# Substitutions in a minibinder against a 2'-5' RNA ligase family protein

The starting design is a 64-residue, three-helix minibinder against a 2'-5' RNA ligase family protein from Candidatus Chloroploca. All structures and changes in binding here come from computation, not measurement.

Target sequence: MHTGVIELFLDSHAEAAVRDLWATLSRLLGTPRLDAYGMRPHVTVLAGSQLHTYTLRPLLSAIAATTAPFEISFATAATFLARDGIVFLAPTPTLALLQIQQTLYQAVVATGMSVGSHYAPETWIPHCTLAVGLTDAQAARAIAICREYVVAIYGRIVALGAVDIRPEQPYERYVLSLCGGAGPSSP

Starting design: SKYDKYAKIIRRFFGKDLDDAEINFLIALFVKQYGDDFDLDDDDDDDDDDIEKLYDLLVSFMML

Modelled complex:
Amino acid sequence: MHTGVIELFLDSHAEAAVRDLWATLSRLLGTPRLDAYGMRPHVTVLAGSQLHTYTLRPLLSAIAATTAPFEISFATAATFLARDGIVFLAPTPTLALLQIQQTLYQAVVATGMSVGSHYAPETWIPHCTLAVGLTDAQAARAIAICREYVVAIYGRIVALGAVDIRPEQPYERYVLSLCGGAGPSSP
Amino acid sequence: SKYDKYAKIIRRFFGKDLDDAEINFLIALFVKQYGDDFDLDDDDDDDDDDIEKLYDLLVSFMML
């Protein structure tokens, strides 16, 4: 049993703001903080049991080398209708965000791999997870807490992460800085 | 017990010395998702299928 995951990571200021919100939600809801489990604030762009990220590392390096860091903003807290107990920050779905996900999707499927059905570009709901395992009452309260403590979080996507997760094996994320536009002609 | 077995699996999966509240949270998620016929105090020979379901939950948790 194996699962591959490809993620986007935030700049350090935006990451710290999400971690602060994780701590606030944990304190007020009585739930464990997500970072207690080694999680880092992220936006997952692809995942699946047939996604093998180790063999994709040269492709991911090429994409990271040609992708500039880009703006992301979170002004919405939401929950899924079909998946219980998850509250998340929903980013503004800018063309840059949708394009990086589509680029990665098409590059992966061109190798003959597949991804989970929620990660096709036409069905993907971008999100940054804040809390899981909530009751309906806790989810409503989590959204109210977000409104009290956060107006918006603004930042940049600065890195791409890839990991292959298998039971009973250690795993390590392969993290690549987005370096596109770093040449002499960049302002 | 199943609780002790699952707690060991969870600690090993994350490679961290998680406290009881952190462990109990994940076990409660597992019971909620799979658990109408599931008894944590039972020492019977519950099979590799339940362990596979626990790993599926842990991997899904990491994907979120």

Binder residues Phe14, Lys16, Leu18, Glu22, Leu26 and Phe61 gather around Tyr37, on a target helix. From helix 2, binder Phe25 rests against target Pro32 and Val132. Binder Phe13 and Met62 share target Ile165, while the binder's terminal Met63 and Leu64 hydrogen-bond through their backbones to target Thr44 and His42, respectively.

Each trial modifies the incumbent, meaning the best design so far.

## Trial 1: Asp20Glu

With Asp20Glu applied, predicted binding is about the same, so the starting design stays. Neither acid makes a lasting target contact from this helix 2 position, which probably explains why the extra methylene matters little.

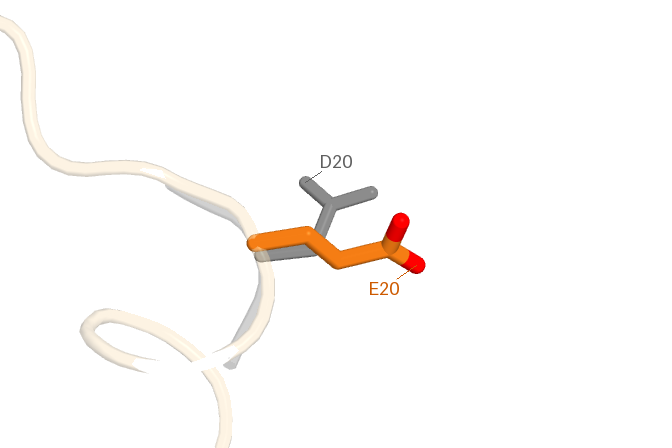
Asp20Glu, with the old side chain gray and the new one orange; target residues, blue in other close-ups, are too distant to appear. Dashes in these pictures mark polar contacts in a single prediction; the text counts only contacts that most of the models share.

## Trial 2: Leu26Arg

Should the binder carry Leu26Arg, its affinity is expected to fall sharply. Leucine in helix 2 lies against target Tyr37, whereas the arginine variant cannot be placed reliably on the target. A long, charged side chain probably disrupts the hydrophobic cluster around that ring. Leucine stays.

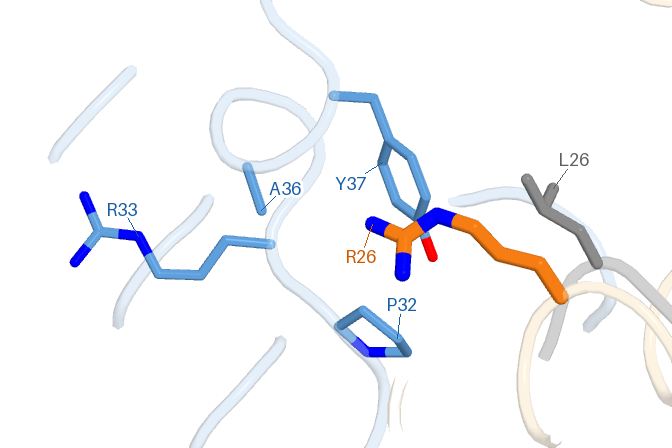
Leu26Arg, with the variant laid onto the earlier design's pose, beside target Pro32, Arg33, Ala36 and Tyr37.

## Trial 3: Tyr6Phe/Arg12Asn

The Tyr6Phe/Arg12Asn variant is predicted to gain affinity and becomes the incumbent. Both sites are in helix 1, and position 6 has no persistent target contact with or without its hydroxyl. Binder Arg12 only grazes target Glu168, and the shorter, neutral asparagine grazes target Pro167, Glu168 and Pro170. Such faint contacts do not explain the gain, and neither substitution can be credited alone.

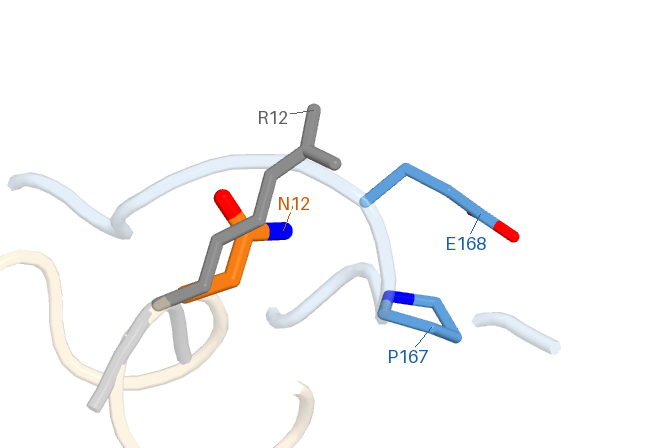
Arg12Asn beside target Pro167 and Glu168.

## Trial 4: Val31Lys

With Val31Lys applied, modelled binding is enhanced, and the lysine is carried forward. Neither residue engages the target from this helix 2 site, but the binder's neighbouring Lys32 gains a salt bridge to target Asp84. The benefit may be indirect, perhaps through a shift of the helix or added positive charge on a very acidic binder.

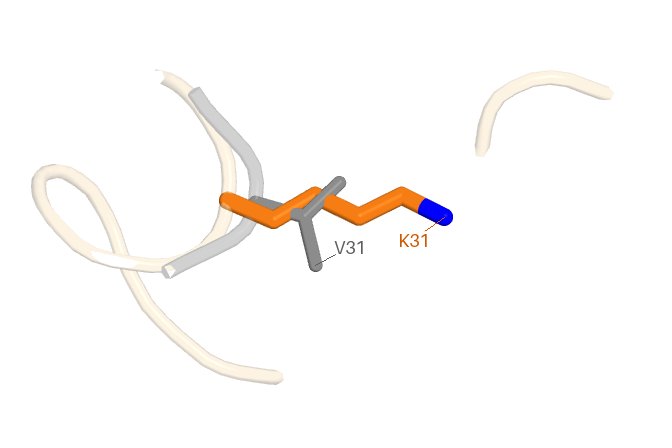
Val31Lys, with no target residue near enough to draw.

## Trial 5: Phe13Ile/Met62Leu

Should the binder carry Phe13Ile/Met62Leu, its computed affinity drops steeply, so the incumbent stands. In helix 1, isoleucine meets target Pro167 instead of the Ile165 that phenylalanine covers. In helix 3, leucine keeps methionine's contact with target Ile165 but loses Tyr171. The bridge from binder Lys32 also disappears, although some packing is gained elsewhere. Shorter, branched side chains may fill this patch poorly, but their effects cannot be separated.

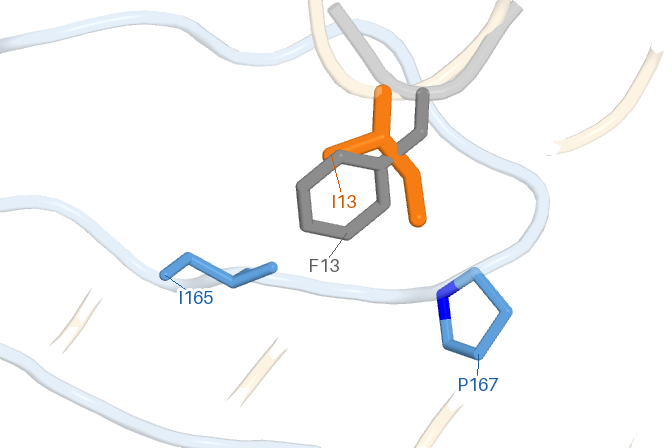
Phe13Ile beside target Ile165 and Pro167.

## Trial 6: Leu18Arg

The Leu18Arg variant is expected to lose much of its affinity and is dropped. Leucine reaches target Tyr37 from the loop between the binder's first two helices, and with arginine no dependable bound arrangement emerges. Losing a well-fitted nonpolar partner for the ring is a plausible cause.

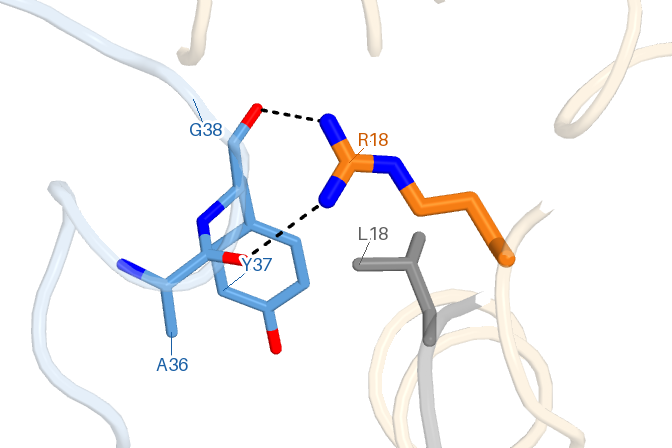
Leu18Arg beside target Ala36, Tyr37 and Gly38.

## Trial 7: Glu22Phe

With Glu22Phe applied, predicted binding is greatly reduced, so glutamate stays. This helix 2 residue lies across target Pro32, Ala36 and Tyr37, and its backbone hydrogen-bonds to that tyrosine. The variant's position on the target is uncertain. A rigid ring may be too bulky here, and the lost charge may also matter.

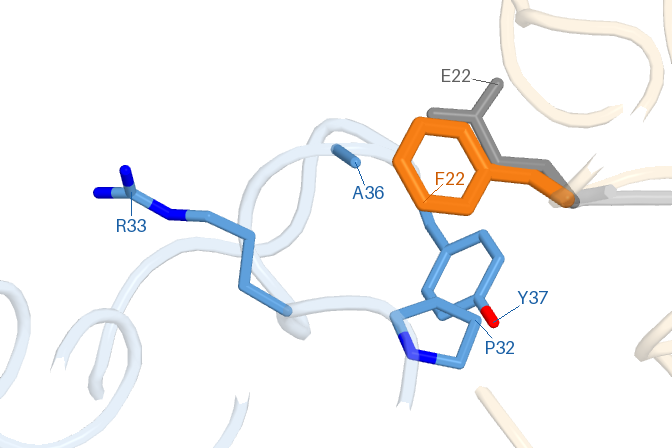
Glu22Phe beside target Pro32, Arg33, Ala36 and Tyr37.

## Trial 8: Phe25Val

Should the binder carry Phe25Val, its affinity is predicted to fall a long way. In the incumbent, this helix 2 ring spans target Thr31, Pro32 and Val132, while valine reaches only Pro32. It seems too small to bridge the two target loops, and phenylalanine is kept.

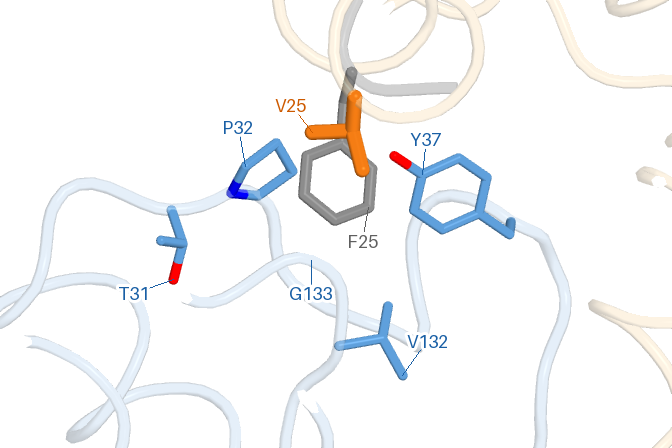
Phe25Val beside target Thr31, Pro32, Tyr37, Val132 and Gly133.

## Trial 9: Lys16Leu

The Lys16Leu variant suffers a large loss of computed affinity and is set aside. The loop lysine rests on target Tyr37 and Gly38, but the leucine variant has no convincing docked position. The site may need lysine's flexible chain, which can pack while leaving its charged tip in water.

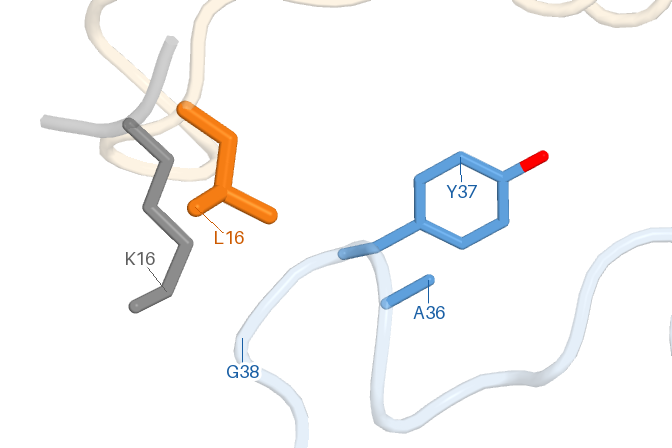
Lys16Leu beside target Ala36, Tyr37 and Gly38.

## Trial 10: Phe13Tyr/Leu64Glu

With Phe13Tyr/Leu64Glu applied, modelled binding is roughly maintained, and the incumbent is unchanged. Tyrosine only brushes target residues Ile165 through Gln169, giving up phenylalanine's firmer contact with Ile165. At the binder's C-terminus, glutamate still touches target Val132, moves its backbone hydrogen bond from target His42 to Thr129, and adds a salt bridge to target Arg83. A loss and a gain may cancel, or both substitutions may be neutral.

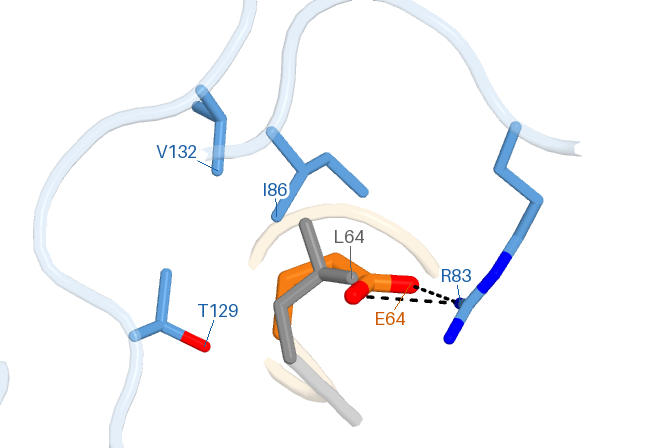
Leu64Glu beside target Arg83, Ile86, Thr129 and Val132.

## Trial 11: Leu18Met

Should the binder carry Leu18Met, its expected affinity falls sharply, so leucine remains. Methionine still touches target Tyr37, but its surroundings rearrange. Binder Lys16 gains a hydrogen bond to the backbone of target Ala36, and binder Phe25 meets target Tyr37. Meanwhile, binder Glu22 leaves target Pro32 and binder Lys32 loses its salt bridge. Together with the arginine result, this suggests that the loop needs leucine's shape as well as its hydrophobicity.

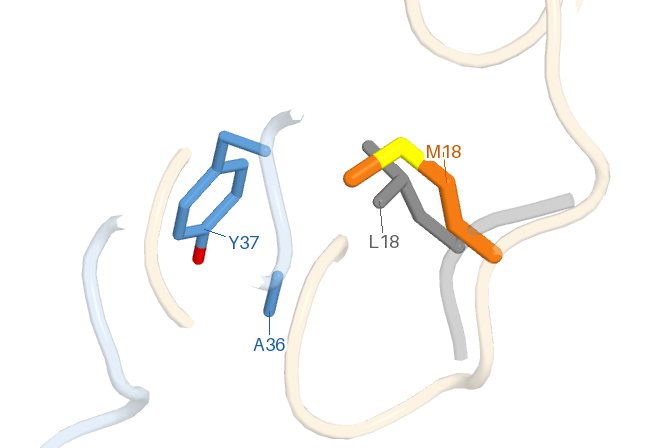
Leu18Met beside target Ala36 and Tyr37.

## Trial 12: Leu29Asn

The Leu29Asn variant gains predicted affinity and becomes the incumbent. From helix 2, leucine only skims target Gly133, whereas asparagine sits against it and hydrogen-bonds to its backbone. Glycine leaves its main chain accessible, which probably suits a short amide. Binder Phe25 also shifts from target Val132 to Gly133, binder Met62 reaches target Met39, and the backbone of binder Leu64 bonds to target Thr44. The gain comes despite losing the salt bridge from binder Lys32.

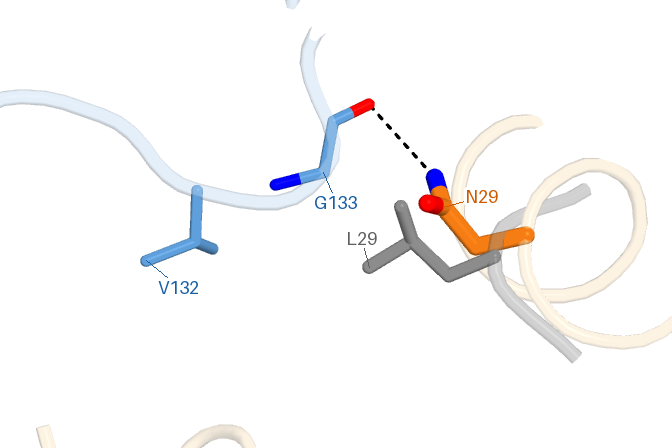
Leu29Asn beside target Val132 and Gly133.

## Trial 13: Asn12Asp/Tyr55Lys

With Asn12Asp/Tyr55Lys applied, computed binding is reduced, and neither substitution is kept. In the incumbent, both original residues hydrogen-bond to the backbone of target Glu168. Aspartate merely grazes target Gln169 and Pro170, while lysine in helix 3 retains target Pro167 and forms a salt bridge with Glu168. That charge pair apparently cannot make up for the lost hydrogen bonds, which include the one from binder Asn29. Either substitution could be responsible.

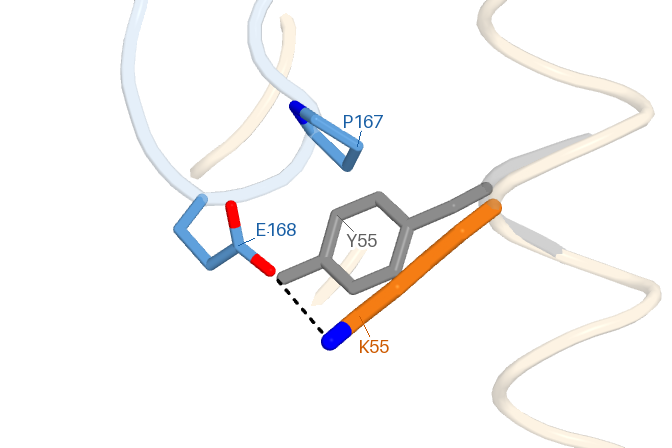
Tyr55Lys beside target Pro167 and Glu168.

## Trial 14: Leu18Phe/Phe61Tyr

Should the binder carry Leu18Phe/Phe61Tyr, its modelled affinity falls far below the incumbent's, and the pair is discarded. Loop position 18 still meets target Tyr37, and position 61 in helix 3 still meets target Val132. However, binder Glu22 loses target Ala36 and its bond to Tyr37, and binder Asn12 loses its hydrogen bond, though the C-terminus gains contacts. A poor fit at position 18 would agree with earlier trials, but the new hydroxyl at 61 could contribute.

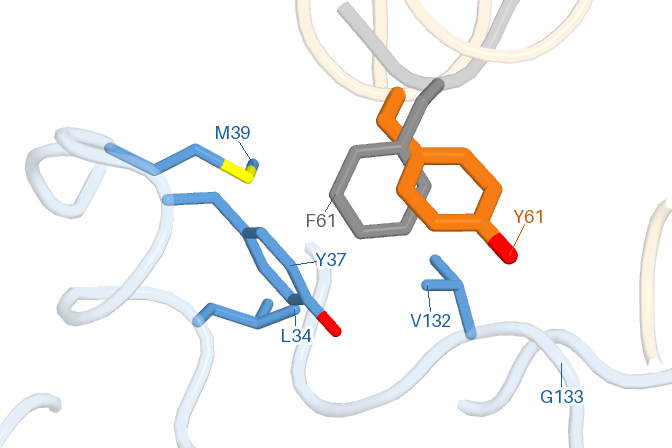
Phe61Tyr beside target Leu34, Tyr37, Met39, Val132 and Gly133.

## Trial 15: Glu22Leu

The Glu22Leu variant is predicted to lose affinity and is not adopted. Leucine preserves glutamate's contacts with target Pro32, Ala36 and Tyr37, including the backbone hydrogen bond, so local contacts do not explain the loss. Elsewhere some contacts form, but binder Asn12 and Asn29 lose their bonds to the target backbone. Since both hydrophobic replacements fare worse, glutamate's polarity may help seat the binder.

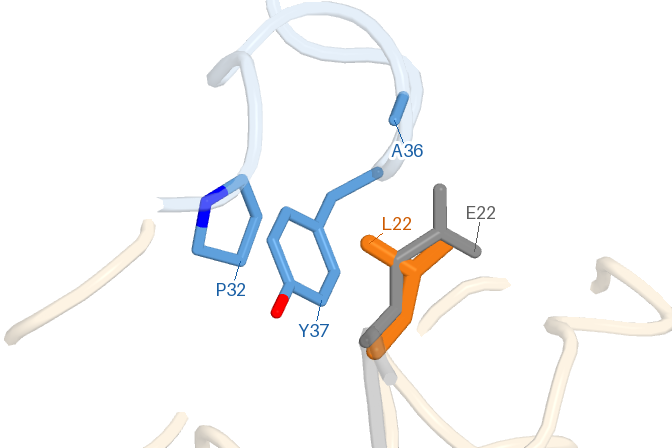
Glu22Leu beside target Pro32, Ala36 and Tyr37.

## Trial 16: Tyr55Gln

With Tyr55Gln applied, binding is expected to be much weaker, so tyrosine stays. Glutamine keeps target Pro167 but loses both the packing and the hydrogen bond at target Glu168. Binder Val59 gains contacts, while binder Asn29, Met63 and Leu64 lose some. The ring probably supplies a breadth and rigid reach that neither glutamine nor lysine reproduces.

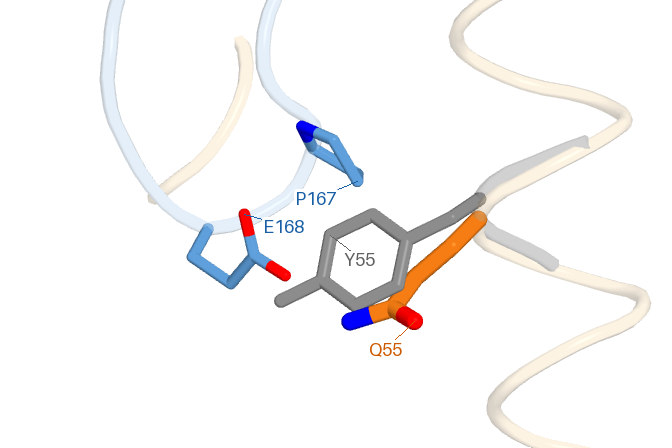
Tyr55Gln beside target Pro167 and Glu168.

## Trial 17: Met63Gln

Should the binder carry Met63Gln, its predicted affinity falls, and methionine is retained. At the end of helix 3, methionine covers target Thr3, Ala47 and Gly48, and its backbone bonds to target Tyr119. Glutamine touches and hydrogen-bonds to Thr3 alone, and binder Asn12 and Asn29 lose their bonds. The new polar contact seems a poor trade for broader nonpolar packing.

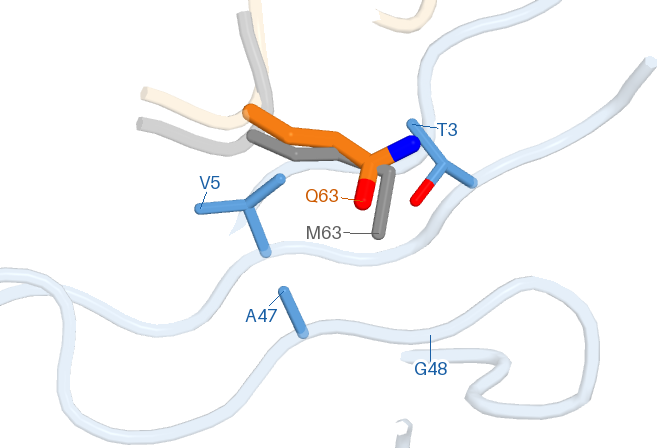
Met63Gln beside target Thr3, Val5, Ala47 and Gly48.

## The final design and what the target wants

The best design comes from trial 12 and carries Tyr6Phe/Arg12Asn/Leu29Asn/Val31Lys. It is predicted to bind far better than the start, with a confidently modelled interface.

Final design: SKYDKFAKIIRNFFGKDLDDAEINFLIANFKKQYGDDFDLDDDDDDDDDDIEKLYDLLVSFMML

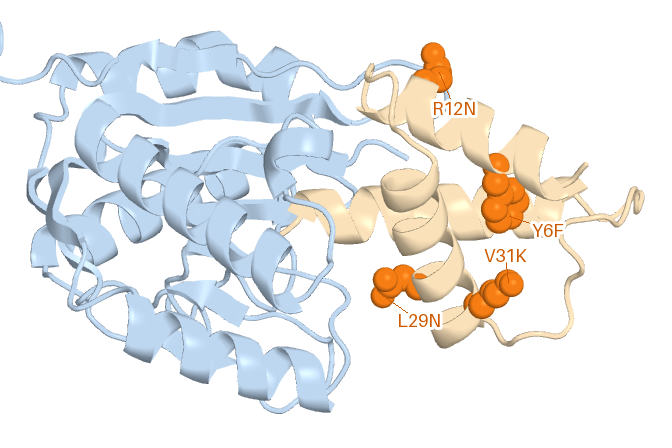
The whole final complex, with the target pale blue, the binder pale orange and side chains that differ from the start as orange spheres.

The predictions favor a closely fitted hydrophobic cluster around target Tyr37, built from binder Phe14, Leu18 and Leu26. They disfavor arginine at 18 or 26, even methionine at 18, and the hydrophobic replacements tried at the binder's flanking Lys16 and Glu22.

Along the target's loops, they favor aromatic reach at binder Phe25 and Tyr55, where smaller side chains cost predicted affinity. Hydrogen bonds to the target backbone also appear useful: binder Asn29 to target Gly133, and binder Tyr55 and possibly Asn12 to target Glu168. A new salt bridge is no guarantee of a predicted gain.

Near the binder's C-terminus, the predictions favor nonpolar Met63 over an amide, with the backbone of residue 64 available for hydrogen bonding. They also favor keeping the binder's aromatic Phe13 and flexible Met62 against target Ile165 and Tyr171, though that evidence comes only from paired substitutions.